# Mutating a nanobody against a DUF302 domain-containing protein

The target was a DUF302 domain-containing protein from Enterobacterales.

Target sequence: MIKYESQYNYAQTRENLVNAVKEHQLVLFGEFDHAKAAENVNLRMPPTTVLVFGNPSVGTPLMLNQPDLALDLPFHVLIREQSGEKVIVAYKPASSLLQGGLDEASVQKLEKLEKLVRKVIDE

Starting nanobody, numbered sequentially rather than by an antibody scheme: EVQLVESGGGLVQAGGSLRLSCAASGFTFSKMVMDWYRQAPGKQRVVVASISPKGRANYSNSVKGRFTISRDNAKNTVYLQMNSLKPEDTAVYYCAARPLRVDIPGTTYWGQGTQVTVSS

Modelled complex:
Amino acid sequence: MIKYESQYNYAQTRENLVNAVKEHQLVLFGEFDHAKAAENVNLRMPPTTVLVFGNPSVGTPLMLNQPDLALDLPFHVLIREQSGEKVIVAYKPASSLLQGGLDEASVQKLEKLEKLVRKVIDE
Amino acid sequence: EVQLVESGGGLVQAGGSLRLSCAASGFTFSKMVMDWYRQAPGKQRVVVASISPKGRANYSNSVKGRFTISRDNAKNTVYLQMNSLKPEDTAVYYCAARPLRVDIPGTTYWGQGTQVTVSS
């Protein structure tokens, strides 16, 4: 798992990522706000969310060739607040899919989303 | 091999200004987050300013508007311009370097500190 400290606070990091997804004409498939889900059952946790986004034009051919990739796609990124108000942004590298048989050219296409995330946390 | 050397500290009257410098060597300066910390006598060491590899600055509330962090990647140097100094700014000021990426074992590198004393 790759982890970065964001140079923005939690709310701004999330907003910058959502805006970057829209600006790059990517699909935001969903968001899992774990801290809000915890509140709904009267539990507390630090701010924590997962954004799920990608490009179906890239992901669909990959899944047609290797259907079990549907478990690992689309790309998802964790944003969480750590003690001391540090914001962590983390994701599983697309290169981890090479061991599952995904070719390097396809991994490089997926790695473009990782570059977008890195730009957002220190741009 | 890694060195962070602070300079520019000293004695100054309240309302005055100082500029701290931190010269870095032994690592890729342009890829590191650079911080200024301070430690007052009997207190914890706390961060007062940070600057990202791309130059984005963040400040603690106690110094915001009075202090300015900057970096010169060509000179491997980070600066802290301290204006409108108050006696409560009296501390040893430390330069620190840390990576932006946090999943790989790494260490924060520290300088030896420079004393800033603000008299009333």

All structures and binding outcomes below were predicted by computation, and none was measured.

## Step 1: Ser52Tyr

The binder's Ser52, in CDR2, touched target Gln7 and hydrogen-bonded to Asp122. With Ser52Tyr, predicted association was favored over the starting design.

The tyrosine gave up Asp122, lay along target Glu5, Ser6 and Gln7, and hydrogen-bonded to Glu5. Nearby contacts also shifted, but the ring probably helped by covering more surface and carrying a hydroxyl to the carboxylate. This variant became the parent for the next mutation.

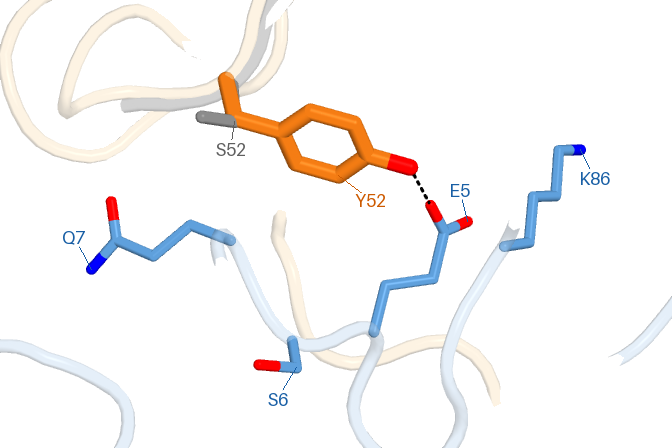
Ser52Tyr with the old binder laid onto the new pose, showing the old side chain in gray, the new in orange, and target Glu5, Ser6, Gln7 and Lys86 in blue. Each close-up shows one of several predicted models, with close polar atoms joined by dashes; the description keeps to bonds found in a majority of the models.

## Step 2: Val33Ile

Val33, in CDR1, had no lasting contact with the target. Val33Ile was predicted to be an improvement and was kept.

Isoleucine reached target Glu5, while the binder's Leu100 and Val102 stopped resting against that residue and Lys54 left target Glu123. The extra carbon plausibly filled a gap beside Glu5.

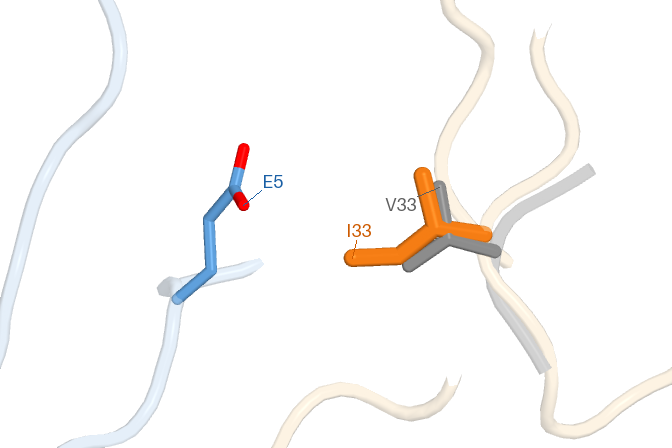
Val33Ile beside target Glu5.

## Step 3: Lys54Phe

Lys54, in CDR2, lay against target Gln7 and hydrogen-bonded to it through the binder's backbone. Lys54Phe greatly worsened modelled binding and was dropped.

Phenylalanine kept those interactions and added target Tyr8 and Glu123, so the contacts alone did not explain the loss. A rigid ring may have fitted poorly beside the target's acidic end.

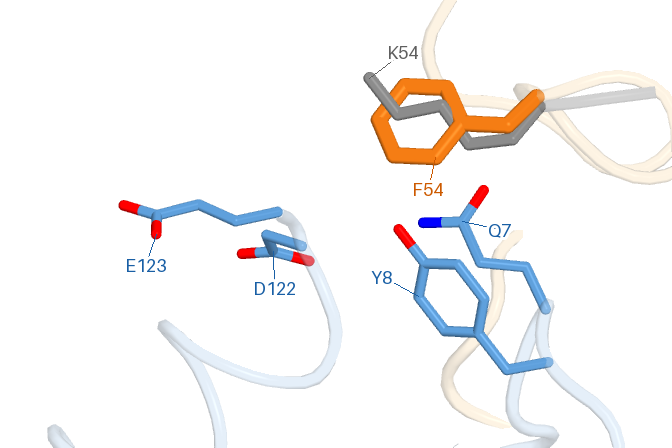
Lys54Phe with target Gln7, Tyr8, Asp122 and Glu123.

## Step 4: Tyr52Phe/Leu100Phe

The binder's Tyr52 touched target Glu5 and Gln7, hydrogen-bonding to the former. Leu100, in CDR3, met Gln7 and paired backbones with Glu5. For Tyr52Phe/Leu100Phe, computed association was strongly disfavored, and the parent stayed.

Phe52 still covered the target but could not hydrogen-bond to Glu5, while Phe100 reached target Asp122. The binder's Pro53 and Asn58 also lost contacts. The missing hydroxyl was a plausible cause, though this step could not separate the mutations.

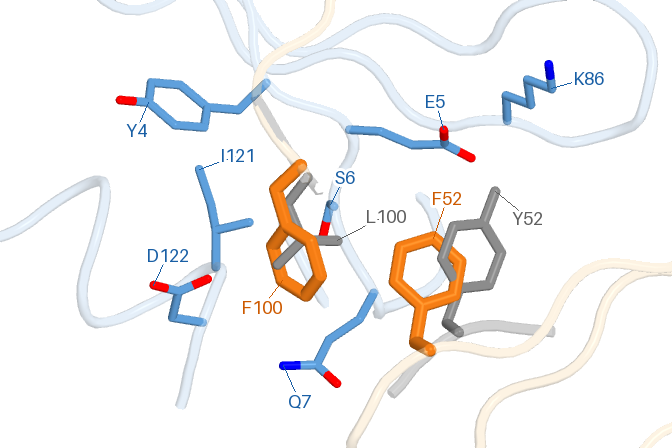
Tyr52Phe/Leu100Phe with target Glu5, Ser6, Gln7 and Asp122.

## Step 5: Asp103Tyr

Asp103, in CDR3, sat against target Ile2 and Lys3 and hydrogen-bonded to the Lys3 backbone. Asp103Tyr was a predicted setback and was discarded.

Tyrosine made no persistent target contact. A short carboxylate probably suited this exposed backbone in a way that a long aromatic group could not.

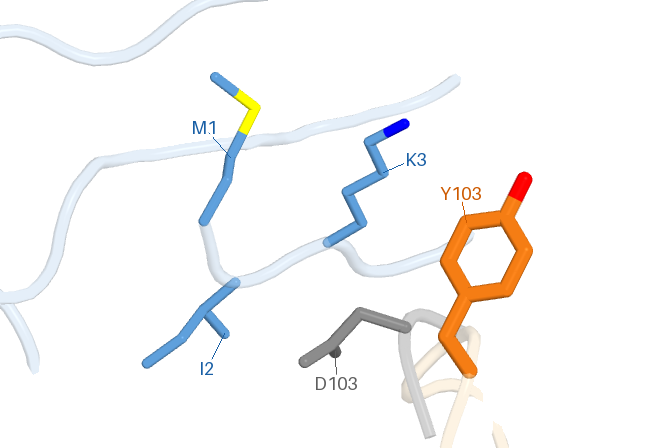
Asp103Tyr near target Met1, Ile2 and Lys3.

## Step 6: Leu100Met

The binder's Leu100 touched target Gln7 and shared a backbone hydrogen bond with Glu5. Leu100Met weakened predicted binding, so leucine remained.

Methionine preserved these contacts and added target Ser6, leaving no obvious reason for the decline. Holding its more flexible chain still may have cost more than the added contact returned.

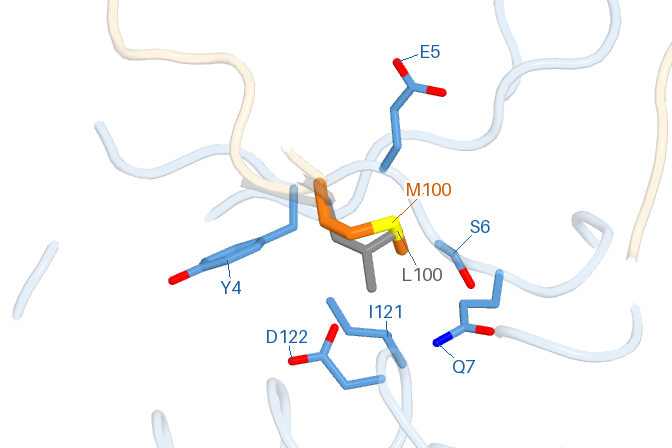
Leu100Met with target Glu5, Ser6, Gln7 and Ile121.

## Step 7: Asn58Tyr/Arg101Ile

Asn58, in CDR2, hydrogen-bonded to the backbone of target Gly84, and Arg101, in CDR3, lay across target Ile2 and Tyr4. With Asn58Tyr/Arg101Ile, modelled association was disfavored relative to the parent, and neither mutation was kept.

Tyr58 traded the Gly84 bond for contact with target Lys86, and Ile101 retained only Tyr4. The binder's Asp103 gained a salt bridge to target Lys3 but lost its bond to that backbone and its contact with Ile2. Either mutation could have been responsible.

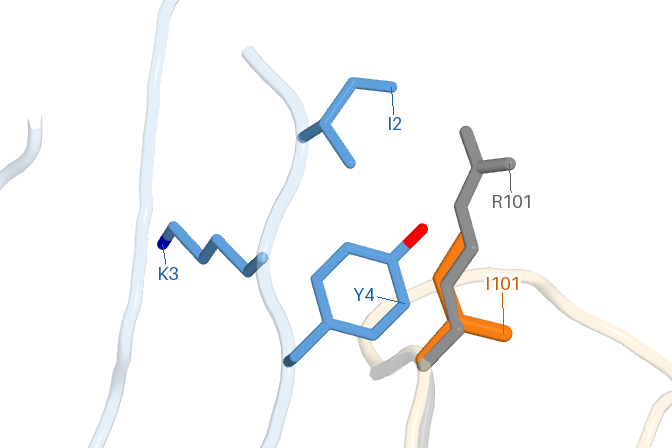
Arg101Ile with target Ile2, Lys3 and Tyr4.

## Step 8: Lys54Val/Val102Ile

The binder's Lys54 contacted target Gln7. Val102, in CDR3, rested against target Lys3 and Tyr4 and paired backbones with Lys3. Lys54Val/Val102Ile was computed to be an improvement and became the parent.

Val54 kept the backbone bond to Gln7 and added target Tyr8, while Ile102 had the same partners as before. Compact, branched side chains may have fitted more snugly, but neither mutation could be credited alone.

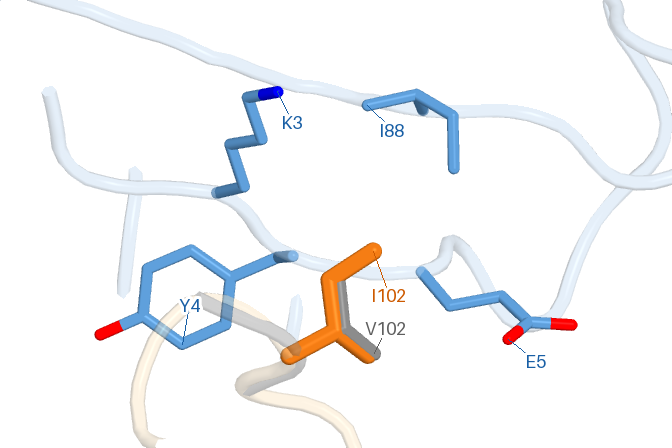
Val102Ile with target Lys3, Tyr4, Glu5 and Ile88.

## Step 9: Leu100Phe

The binder's Leu100 still met target Gln7 and the Glu5 backbone. Leu100Phe, now made alone, left predicted binding about the same and was not adopted.

The ring added target Ile121, while the binder's Pro53 lost Gln7, perhaps an even trade. This tolerance pointed to Tyr52Phe as the main liability in step 4, although the parents differed.

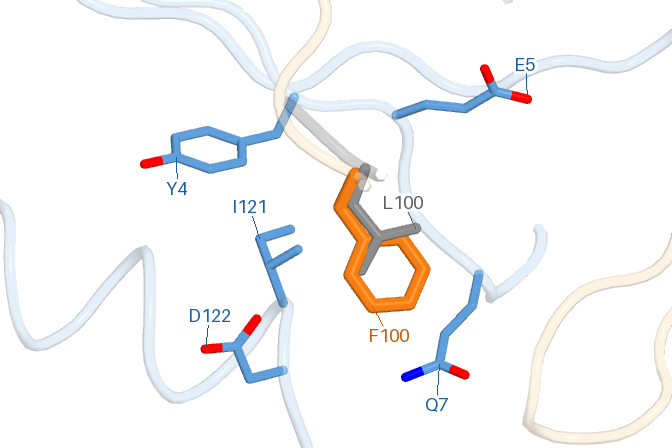
Leu100Phe with target Glu5, Gln7, Ile121 and Asp122.

## Step 10: Ile102Trp

The binder's Ile102 touched target Lys3 and Tyr4, with a backbone bond to Lys3. For Ile102Trp, predicted association was heavily disfavored, and the parent was retained.

Tryptophan kept these contacts and extended to target Glu5 and Ile88. Nothing was visibly lost, but its bulk may have strained the close pairing of the backbones.

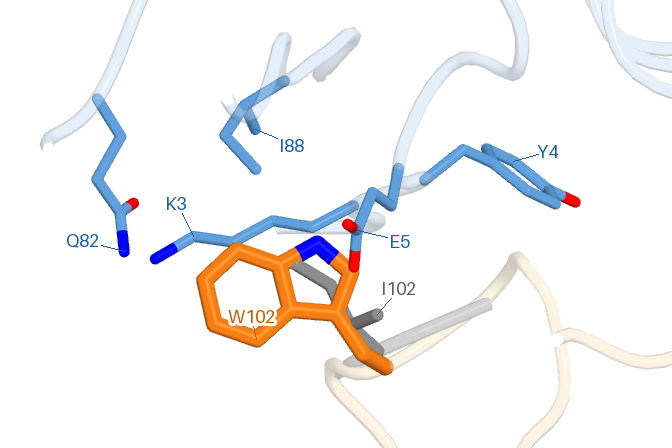
Ile102Trp with target Lys3, Tyr4, Glu5, Gln82 and Ile88.

## Step 11: Ile102Asp

Ile102Asp put a charge where the binder's isoleucine met target Lys3 and Tyr4. It was a computed setback and was set aside.

Aspartate formed a salt bridge with target Lys86 but also sat near the negative Glu5. Repulsion and the cost of shedding water probably outweighed the new ion pair.

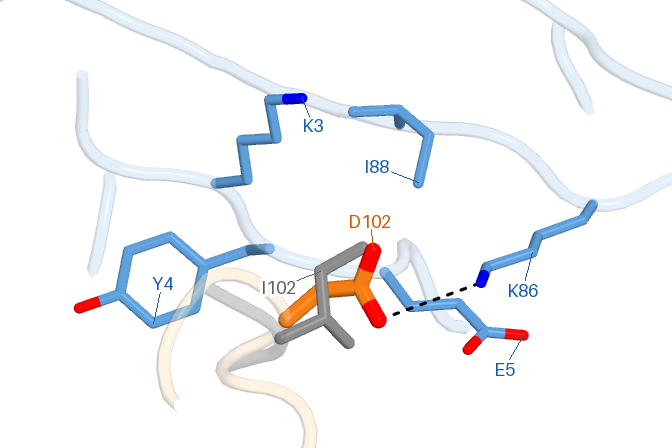
Ile102Asp with target Lys3, Tyr4, Glu5 and Lys86.

## Step 12: Asn58Arg

The binder's Asn58 hydrogen-bonded to the backbone of target Gly84. Asn58Arg improved modelled binding and was carried forward.

Arginine preserved that bond, formed a salt bridge with target Glu5 and lay against Lys86. Reaching Glu5 apparently more than paid for approaching the lysine's like charge.

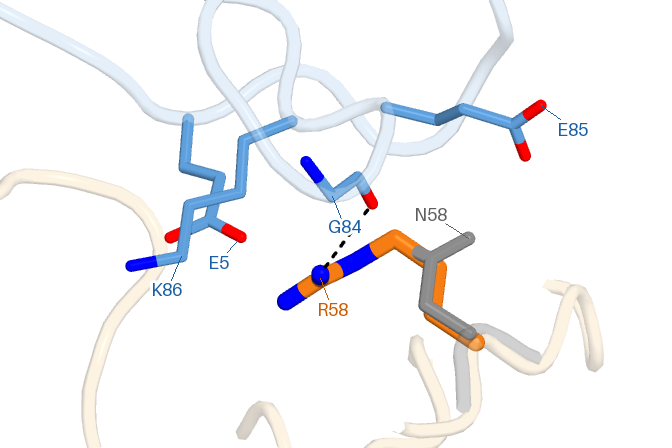
Asn58Arg with target Glu5, Gly84, Glu85 and Lys86.

## Step 13: Val54Leu

The binder's Val54 touched target Gln7 and Tyr8, and its backbone bonded to Gln7. With Val54Leu, expected association was disfavored relative to the parent, so valine stayed.

Leucine had the same partners, but the binder's Leu100 lost contact with Gln7. Together with step 3, this suggested that position 54 disliked hydrophobic groups bulkier than valine.

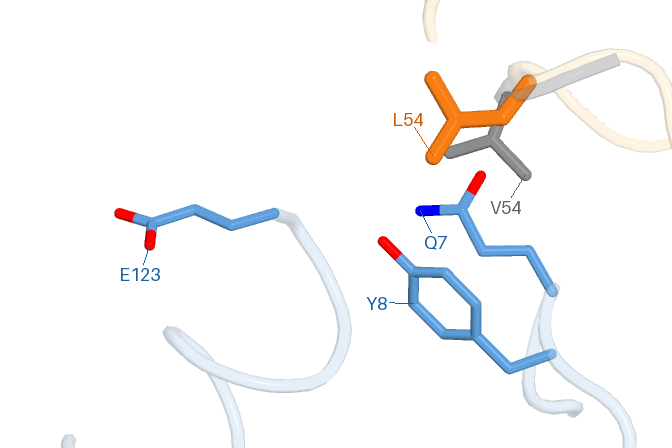
Val54Leu with target Gln7, Tyr8 and Glu123.

## Step 14: Tyr52Ser

The binder's Tyr52 covered target Glu5 and Gln7 and hydrogen-bonded to Glu5. Tyr52Ser, restoring the starting residue, was predicted to be a setback and was not kept.

Serine bonded to the Gln7 backbone but did not reach Glu5, and the binder's Arg56 lost its bond to the target Tyr8 backbone. As in step 1, tyrosine's reach seemed to matter.

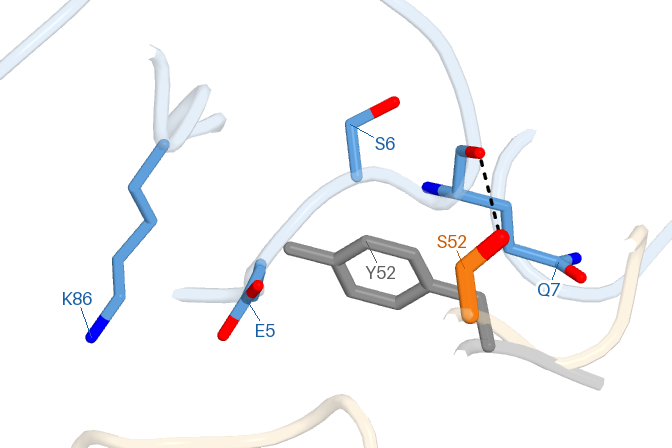
Tyr52Ser with target Glu5, Ser6, Gln7 and Lys86.

## Step 15: Leu100Val

In this parent, Leu100 touched target Ile121 as well as Gln7. Leu100Val sharply worsened predicted binding, leaving the parent unchanged.

Valine kept only the backbone bond to target Glu5. It was probably too short to reach the surface that leucine had covered.

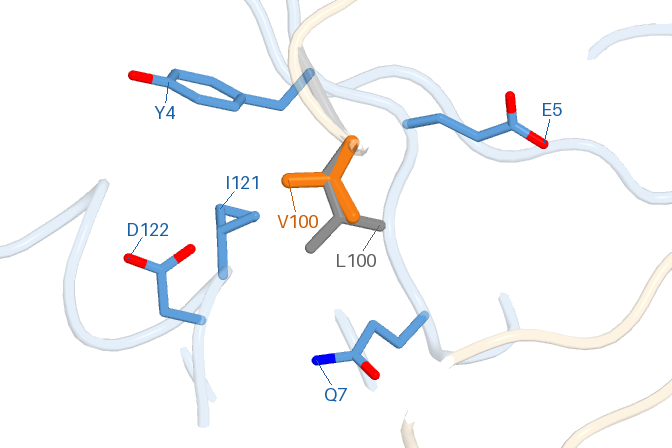
Leu100Val with target Glu5, Gln7 and Ile121.

## The best design and what the target wanted

The design from step 12, carrying Val33Ile/Ser52Tyr/Lys54Val/Asn58Arg/Val102Ile, was the best overall. Its interface was modelled with confidence, and it was predicted to bind far better than the start.

Final sequence: EVQLVESGGGLVQAGGSLRLSCAASGFTFSKMIMDWYRQAPGKQRVVVASIYPVGRARYSNSVKGRFTISRDNAKNTVYLQMNSLKPEDTAVYYCAARPLRIDIPGTTYWGQGTQVTVSS

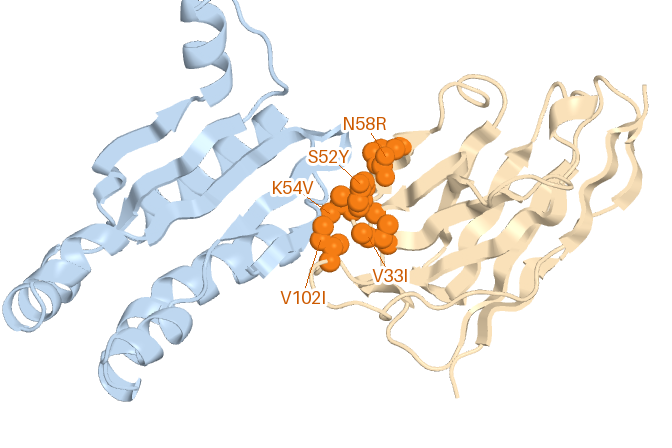
The final complex, with the target in pale blue, the binder in pale orange and side chains that differ from the start as orange spheres.

The predictions favored a binder that paired its CDR3 backbone, at positions 100 and 102, with the target strand at Glu5 and Lys3. They also favored surrounding target Glu5 with the binder's Ile33, the Tyr52 hydroxyl, and salt bridges from Arg58 and Arg98. At the end of the strand, the binder's Asp103 held the target Lys3 backbone and Arg101 covered Ile2 and Tyr4. The binder's Pro53 and Arg56 met the target loop from Gln7 to Asn9, though, like Arg98, they were never varied.

Hydrophobic positions did best when sized to fit: valine at 54, leucine or phenylalanine at 100, and isoleucine at 102. The predictions argued against bulky groups at 54, tryptophan or a negative charge at 102, valine or methionine at 100, tyrosine at 103, and giving up Tyr52. Touching more target residues did not by itself improve predicted binding.